# A nanobody against a plant syntaxin domain

The starting design is a 120-residue nanobody lying across the helices of a syntaxin N-terminal domain-containing protein from Pentapetalae, a group of flowering plants. Every structure and outcome here is computed, and none comes from a binding measurement.

Target sequence: MSFQDIKHGSNPPSRRTQSPSQAVAAGIFQINTAVATFRRLVDSVGTVKDTPEHRQKLHNTRQRILQLVKDTSAKLKSLSESNRDANAN

Starting nanobody: QVQLQESGGGLVQPGGSLRLSCAASGSTSGIFAMGWYRQAPGKQREQVATIASSGITLYADSVKGRFTISRDNAKNTVYLQMNSLKPEDTAVYYCNALYLGRGGLPGGSWGQGTQVTVSS

The two are predicted to dock like this:
């Protein structure tokens, strides 16, 4: 499998023109970014920054991560099935 | 809580080879993807190669055909075999793992990085 037209470490590729492998790569990048954000938000729990708005942001970020994992896992499963179908010795 | 330890970086001449290793420890059973990123001075960190728990591998176009990612499940270690190295491959290489932790809560870990320098 290869990342077609992927620019690692910069903006994600356009979704409308992405290959399946590019879509998985973008998903993995987005999960990594969102997890880093979530860790920073968790670090502020119990401090003066821990407002109701902060708790809402924690919740929203967690929900975004869970959705990204679900979507990316589905794309990985689809690639695995396509790869087996295309495998000719 | 997954800890990652990279090794295998170094100085190599153009056209040479290196093999990077990343050993995962801690709560490793929930890892669903591991991979390598790299960051050259003055540039953004970029994806290099990823291996999913399913065995599917993904590569940046710039390294396809030259780099190979593999996994030893018994050792919870991923490897990056880097062949036909070019000066453009010079960077700090970071191992990354994404995992589902306790209660299905997602997490991610990064290694400290290992320097790869391709120069005459």
């Amino acid at each position: 499998m290869s990342f077609q037209d992927i620019k690692h470490g910069s903006n994600p590729p356009s979704r409308r023109t992405q290959s399946p492998s590019q879509a998985v790569a973008a998903g993995i990048f987005q999960i990594n970014t969102a997890v880093a954000t979530f860790r920073r938000l968790v670090d502020s729990v119990g401090t003066v920054k821990d407002t109701p708005e902060h708790r809402q942001k924690l919740h929203n970020t967690r929900q975004r991560i869970l959705q990204l994992v679900k979507d990316t896992s589905a794309k990985l499963k689809s690639l695995s099935e396509s790869n087996r179908d295309a495998n000719a010795n | 809580q997954v800890q990652l330890q990279e090794s295998g970086g170094g100085l190599v001449q153009p056209g040479g080879s290196l093999r990077l290793s990343c050993a995962a420890s801690g709560s490793t059973s929930g890892i669903f993807a591991m991979g390598w990123y790299r960051q050259a001075p003055g540039k953004q960190r970029e994806q290099v190669a990823t291996i999913a728990s399913s065995g599917i591998t993904l590569y940046a176009d710039s390294v396809k055909g030259r780099f190979t990612i593999s996994r030893d499940n018994a050792k919870n270690t991923v490897y990056l075999q880097m062949n036909s190295l070019k000066p453009e491959d010079t960077a700090v290489y970071y191992c990354n793992a994404l995992y589902l932790g306790r209660g299905g809560l997602p997490g991610g870990s990064w290694g400290q990085g290992t320097q790869v320098t391709v120069s005459s």

Numbering runs sequentially along each chain, not by an antibody scheme. The binder's CDR2 loop covers target Ser21, Val24, Ile28 and Leu76, while CDR3 stretches from target Ile31 to Leu66. Binder Tyr37 and Asn96 both hydrogen-bond to target Asn32. Each mutant is built on the current lead, initially this design, and compared with it.

## The CDR2 surface and the CDR3 loop

Q: Binder Ala52 rests against target Leu76. Would you expect Ala52 to Val to loosen the hold?

A: No, the predicted hold is about the same, so the lead stays. Valine still meets Leu76, but the pose shifts. Binder Phe32 leaves target Val69, and binder Gln47 loses its hydrogen bond to the backbone of target Ala25.

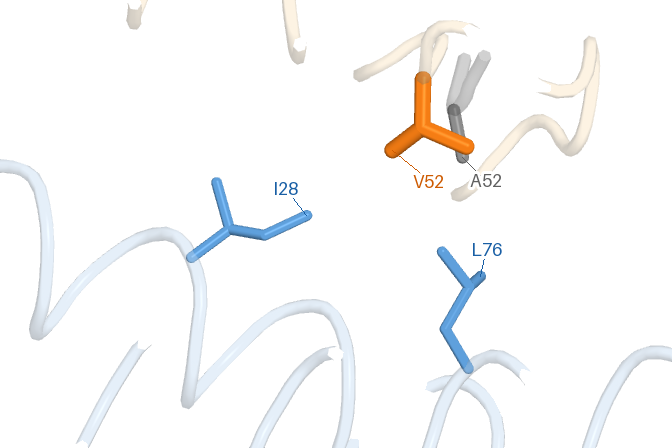
Ala52 to Val near target Ile28 and Leu76, with the old side chain gray, the new one orange and target residues blue. Only one of the repeated predictions is pictured each time, with dashes for its possible hydrogen bonds; only those that persist from model to model count as bonds in the text.

Q: Binder Tyr59 grazes target Ser2, and binder Leu105 packs against target Phe38 and Arg62. How would Tyr59 to Thr with Leu105 to Pro change engagement?

A: Predicted engagement weakens. The binder sits differently, and neither new residue keeps a steady contact. Proline may lack leucine's reach, though either change could be responsible.

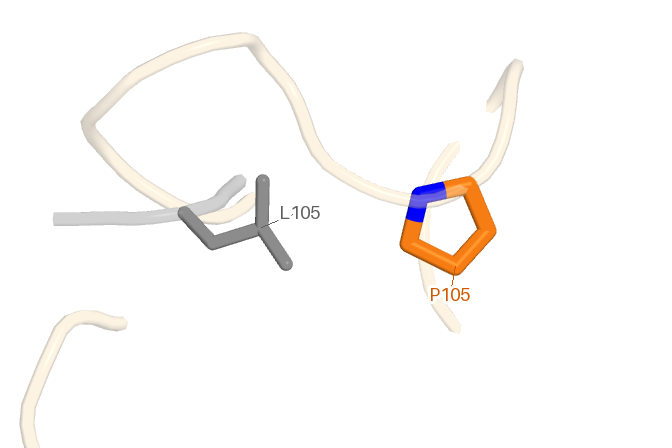
Leu105 to Pro, with the old binder laid onto the new pose and no target residue close enough to draw.

Q: Binder Gly108 brushes target Val35. Is Gly108 to Ser better, worse or a tie?

A: Far worse in the prediction, with no dependable pose. Serine may restrict a backbone that, in this version of the loop, needs glycine's freedom.

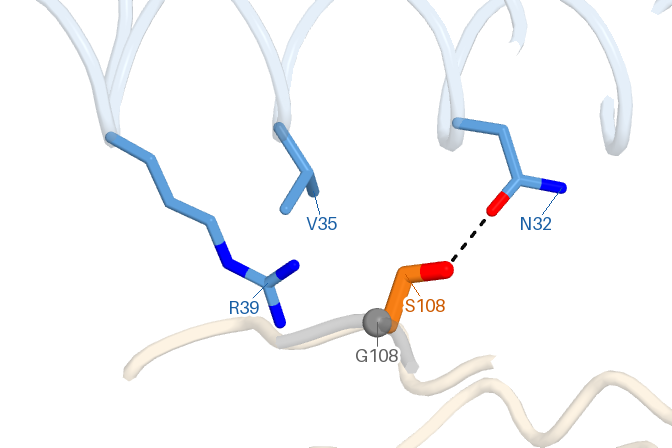
Gly108 to Ser near target Asn32, Val35 and Arg39.

Q: Binder Leu98 nestles against target Ile28, Ile31 and Asn32, while Gly108 skims target Val35. What is the verdict on Leu98 to Phe with Gly108 to Ala?

A: Strongly detrimental, as modelled, and the placement becomes uncertain. Both changes add bulk, so crowding is plausible at either site.

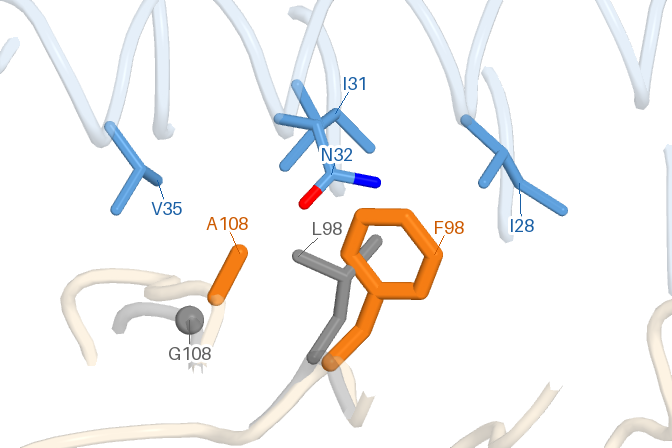
Leu98 to Phe and Gly108 to Ala, laid onto the earlier pose beside target Ile28, Ile31, Asn32 and Val35.

Q: Binder Leu98 covers those two target isoleucines and Asn32. If you tried Leu98 to Glu alone, what would you anticipate?

A: A steep predicted decline, with no reliable binding arrangement. Burying a negative charge against hydrocarbon side chains probably costs too much.

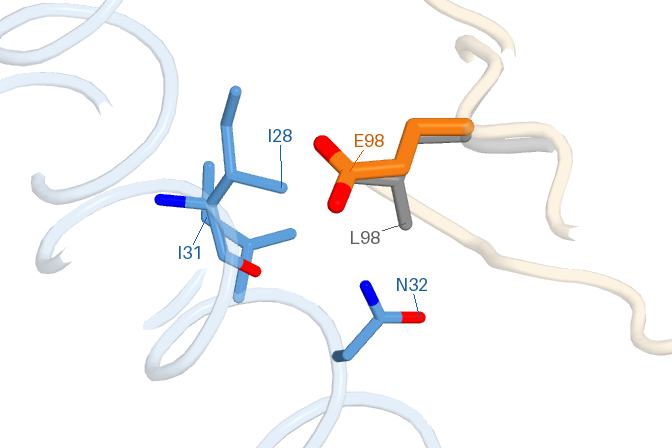
Leu98 to Glu, laid onto the earlier pose beside target Ile28, Ile31 and Asn32.

## CDR2 positions 56 and 58

Q: Binder Leu58 lies against target Ser21 and Val24. If the current lead acquires Leu58 to Asn, which way does binding move?

A: Sharply downward, by prediction, and the complex is poorly defined. Asparagine is near leucine in size, but its polar amide is likely a poor partner for valine.

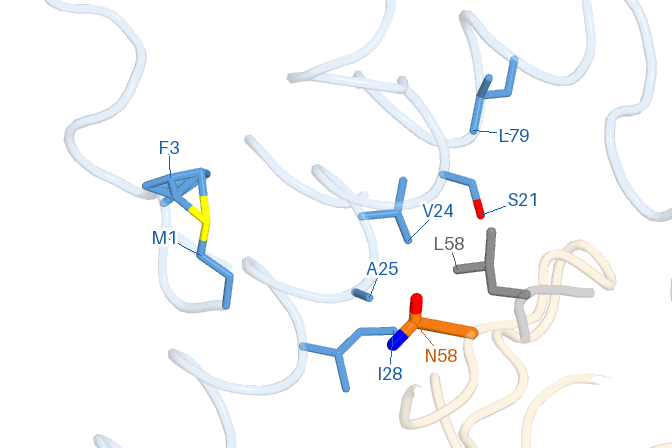
Leu58 to Asn near target Ser21, Val24, Ala25 and Ile28.

Q: Binder Ile56 touches target Leu76, Leu79, Ser80 and Asn83, and Leu98 sits on target Ile28, Ile31 and Asn32. Would Ile56 to His with Leu98 to Thr loosen the hold?

A: Yes, the predicted hold loosens greatly, leaving no trustworthy pose. Two hydrophobic contact residues turn more polar at once, and their effects cannot be separated.

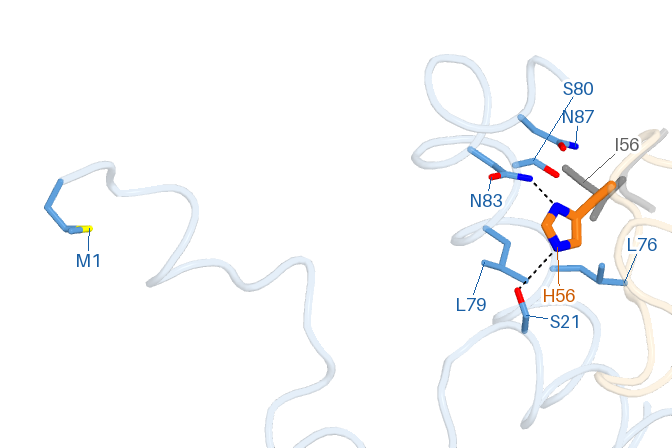
Ile56 to His near target Leu76, Leu79, Ser80 and Asn83.

Q: Binder Ile56 leans on that patch around target Leu76 and Leu79. How would Ile56 to Met alone change engagement?

A: Computed engagement is much weaker, and the binder finds no convincing position. Methionine is also hydrophobic, so the site may need isoleucine's compact, branched shape.

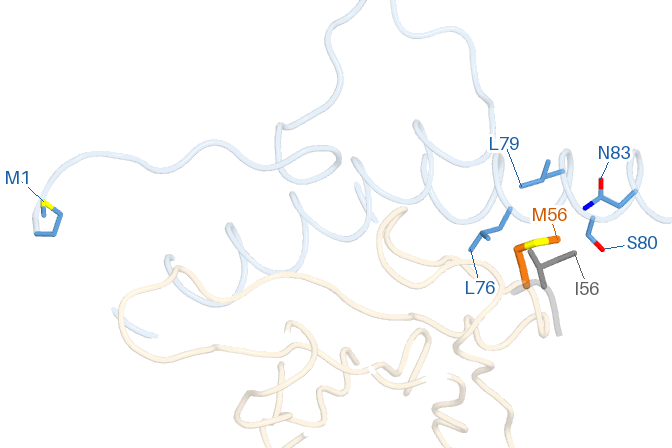
Ile56 to Met near target Leu76, Leu79, Ser80 and Asn83.

## The CDR3 glycines and the flanking patches

Q: Binder Gly107 and Gly108 each graze target Val35. Is Gly107 to Glu with Gly108 to Ser better, worse or a tie?

A: Better in the prediction, and this mutant becomes the current lead. Ser108 hydrogen-bonds to target Asn32, packs against Val35 and makes a backbone hydrogen bond with Arg39. Glu107 only skims target Val35 and Arg39. As the pose shifts, binder Phe32 leaves target Val69 and binder Pro106 leaves target Leu66.

The same serine fares badly alone, so context matters. Glutamate may steer the loop toward the positive Arg39, but it is never tested by itself.

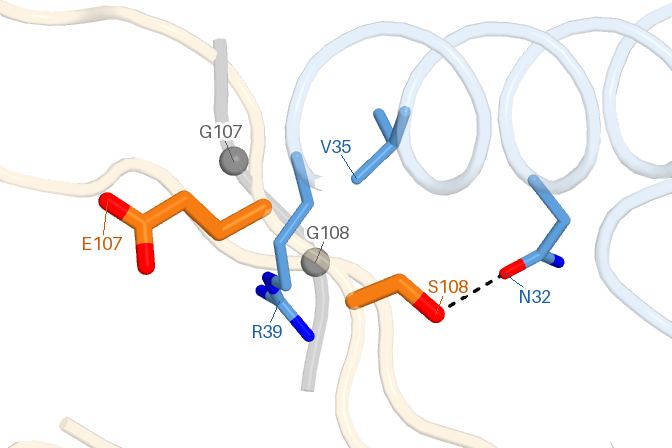
Gly107 to Glu and Gly108 to Ser near target Asn32, Val35 and Arg39.

Q: Binder Ile56 now rests on target Leu76 and Leu79. What is the verdict on Ile56 to Ser?

A: Highly detrimental, as computed, with no clear pose. Small, polar serine probably cannot cover the leucines, again suggesting that the site needs isoleucine's hydrophobic shape.

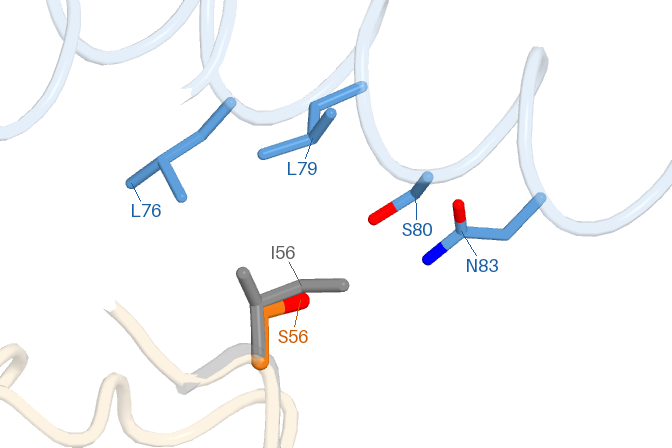
Ile56 to Ser, laid onto the earlier pose beside target Leu76, Leu79, Ser80 and Asn83.

Q: Binder Pro106 packs against target Ile65 and Val69. What would you anticipate from Pro106 to Arg?

A: A predicted decline. Arginine reaches both residues, but the pose shifts, and binder Gln47 loses its backbone hydrogen bond to target Ala25 and its contact with Phe29. Proline's rigidity may help position the binder.

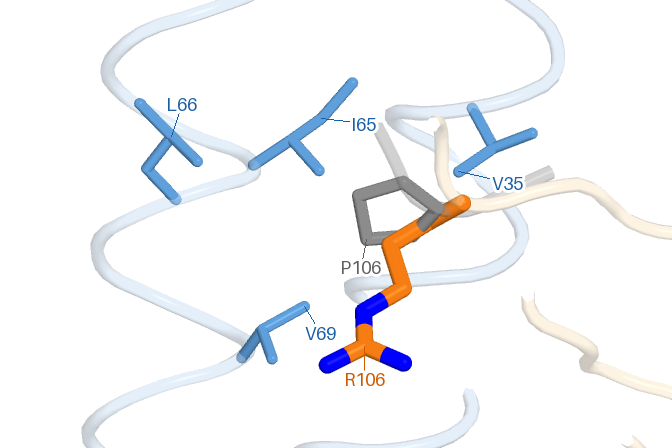
Pro106 to Arg near target Val35, Ile65, Leu66 and Val69.

## Around target Ile28 and Leu76

Q: Binder Thr50 touches target Ile28 in the starting design. If the current lead acquires Thr50 to Trp, which way does binding move?

A: Far downward in the model, which cannot place the binder with confidence. Tryptophan's double ring is probably too large for this spot.

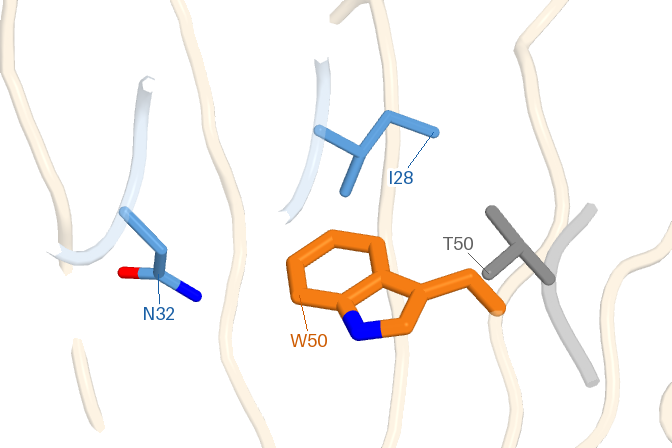
Thr50 to Trp near target Ile28 and Asn32.

Q: Binder Ser54 makes glancing contact with target Ser80. Would Ser54 to Thr loosen the hold?

A: No, the predicted hold is essentially unchanged, and the lead stays. Threonine only brushes target Leu76 and Ser80, so its extra methyl seems to matter little.

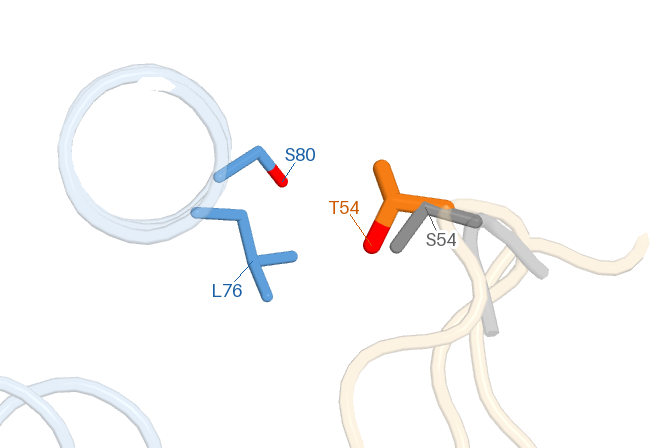
Ser54 to Thr near target Leu76 and Ser80.

Q: Binder Leu98 sits on target Ile31 and Asn32, while Glu107 skims target Val35 and Arg39. How would Leu98 to Ser with Glu107 to Asp change engagement?

A: Predicted engagement weakens severely, and no credible pose emerges. Losing leucine's hydrophobic surface is a plausible cause, but the shorter acid could also contribute.

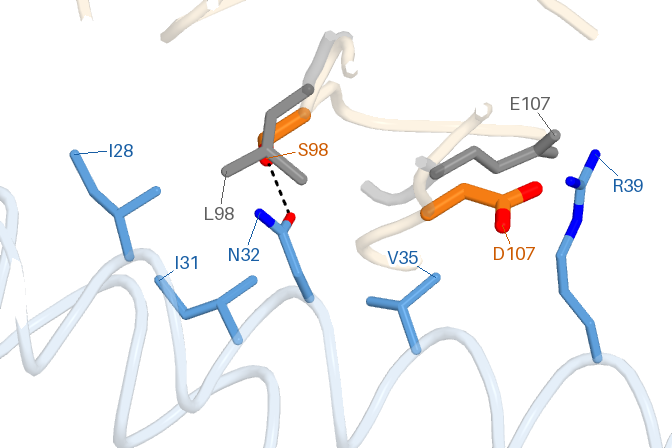
Leu98 to Ser and Glu107 to Asp near target Ile28, Ile31, Asn32, Val35 and Arg39.

Q: Binder Leu58 now contacts target Ser21, Val24 and Ala25. Is Leu58 to Phe better, worse or a tie?

A: Worse, as predicted. The ring meets target Gln22 and Ala25 but gives up Ser21 and Val24. Binder Ala33 and Leu98 gain contact with target Ile28, without making up the difference. Given the asparagine result, this site seems to need both leucine's shape and its nonpolar character.

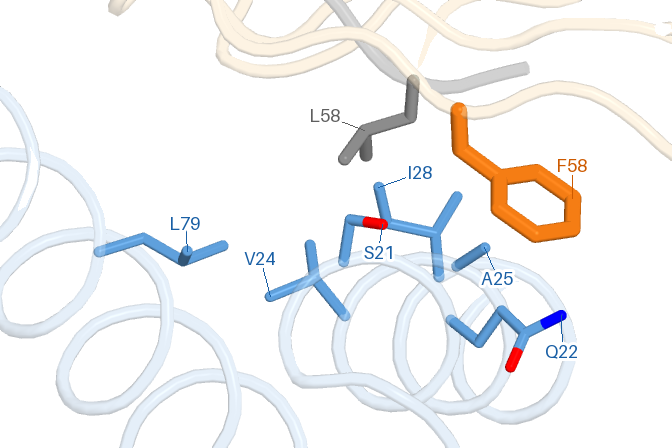
Leu58 to Phe near target Ser21, Gln22, Val24 and Ala25.

Q: Binder Leu58 covers target Ser21, Val24 and Ala25, and Leu98 covers target Ile31 and Asn32. What is the verdict on Leu58 to Tyr with Leu98 to Tyr?

A: Very detrimental in the prediction, with the pose left in doubt. Either ring might fit poorly where leucine sits.

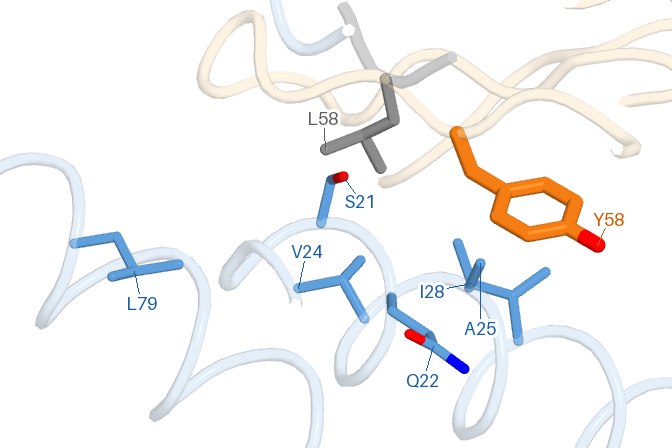
Leu58 to Tyr near target Ser21, Gln22, Val24 and Ala25.

## Positions 100 and 52

Q: Binder Leu100, in CDR3, has no consistent target contact. What would you anticipate from Leu100 to Tyr?

A: A predicted improvement, making this the current lead. Tyrosine packs against target Val69, probably because it spans a gap that leucine cannot.

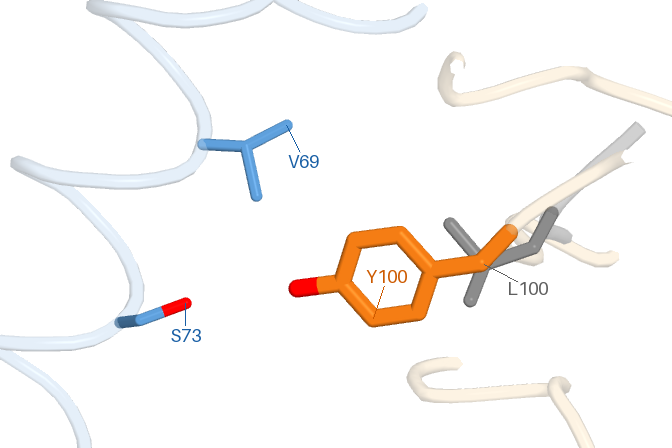
Leu100 to Tyr near target Val69 and Ser73.

Q: Binder Ala52 still rests against target Leu76. If the current lead acquires Ala52 to Val, which way does binding move?

A: Upward, by prediction, and the change is kept. Valine stays on Leu76, binder Asp61 gains a hydrogen bond to target Gln22, and binder Leu105 picks up target Ile65. Binder Gln47 loses its Ala25 hydrogen bond and Phe29 contact, while Tyr100 leaves Val69.

This change only ties in the starting design, so its value apparently depends on the remodelled CDR3. The contacts do not explain why this trade pays off.

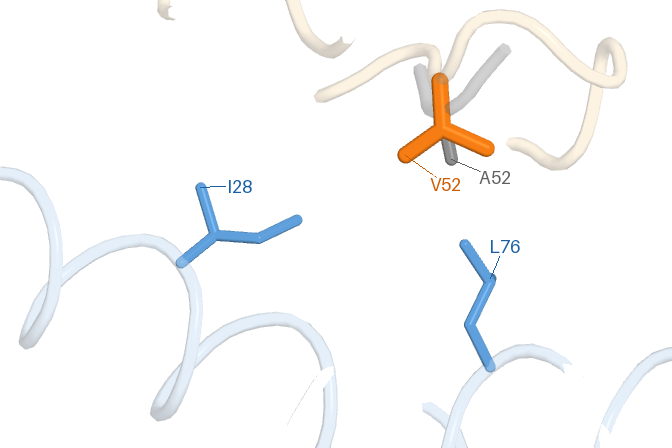
Ala52 to Val near target Ile28 and Leu76.

## What this target wants

The best design carries Ala52 to Val, Leu100 to Tyr, Gly107 to Glu and Gly108 to Ser. It is predicted to bind far better than the start, with a confidently modelled interface.

Final nanobody: QVQLQESGGGLVQPGGSLRLSCAASGSTSGIFAMGWYRQAPGKQREQVATIVSSGITLYADSVKGRFTISRDNAKNTVYLQMNSLKPEDTAVYYCNALYYGRGGLPESSWGQGTQVTVSS

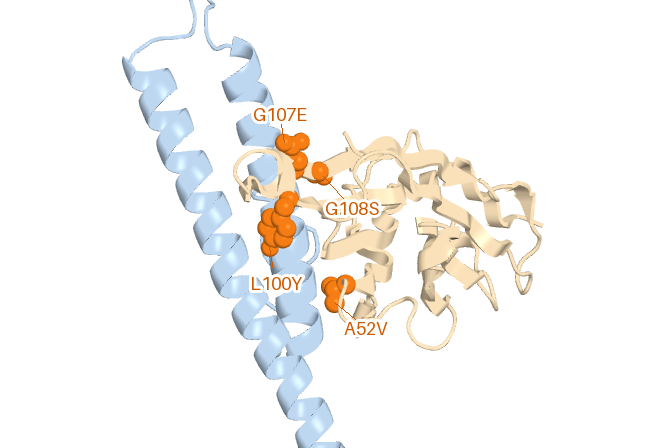
The whole final complex, with the target pale blue, the binder pale orange and side chains that differ from the start shown as orange spheres.

The predictions favor well-fitted aliphatic side chains across these helices. That means binder Val52 and Ile56 on target Leu76, binder Leu58 on target Ser21, Val24 and Ala25, and binder Leu98 on target Ile31 and Asn32. Binder Leu105 and Pro106 cover the patch formed by target Phe38, Arg62, Ile65, Leu66 and Val69.

Polar partners belong at target Asn32, which takes hydrogen bonds from binder Asn96 and Ser108, and at target Gln22, which pairs with binder Asp61. Ser108 is favored only alongside Glu107. Tyrosine is favored at binder position 100, although its Val69 contact does not persist.

The predictions argue against methionine or serine at binder position 56, asparagine or phenylalanine at 58, glutamate at 98, tryptophan at 50 and arginine at 106. Every mutant that replaces Leu98 fares far worse, though most carry a second change. Here, hydrophobicity alone appears insufficient: the side chain also needs the shape that fits its site.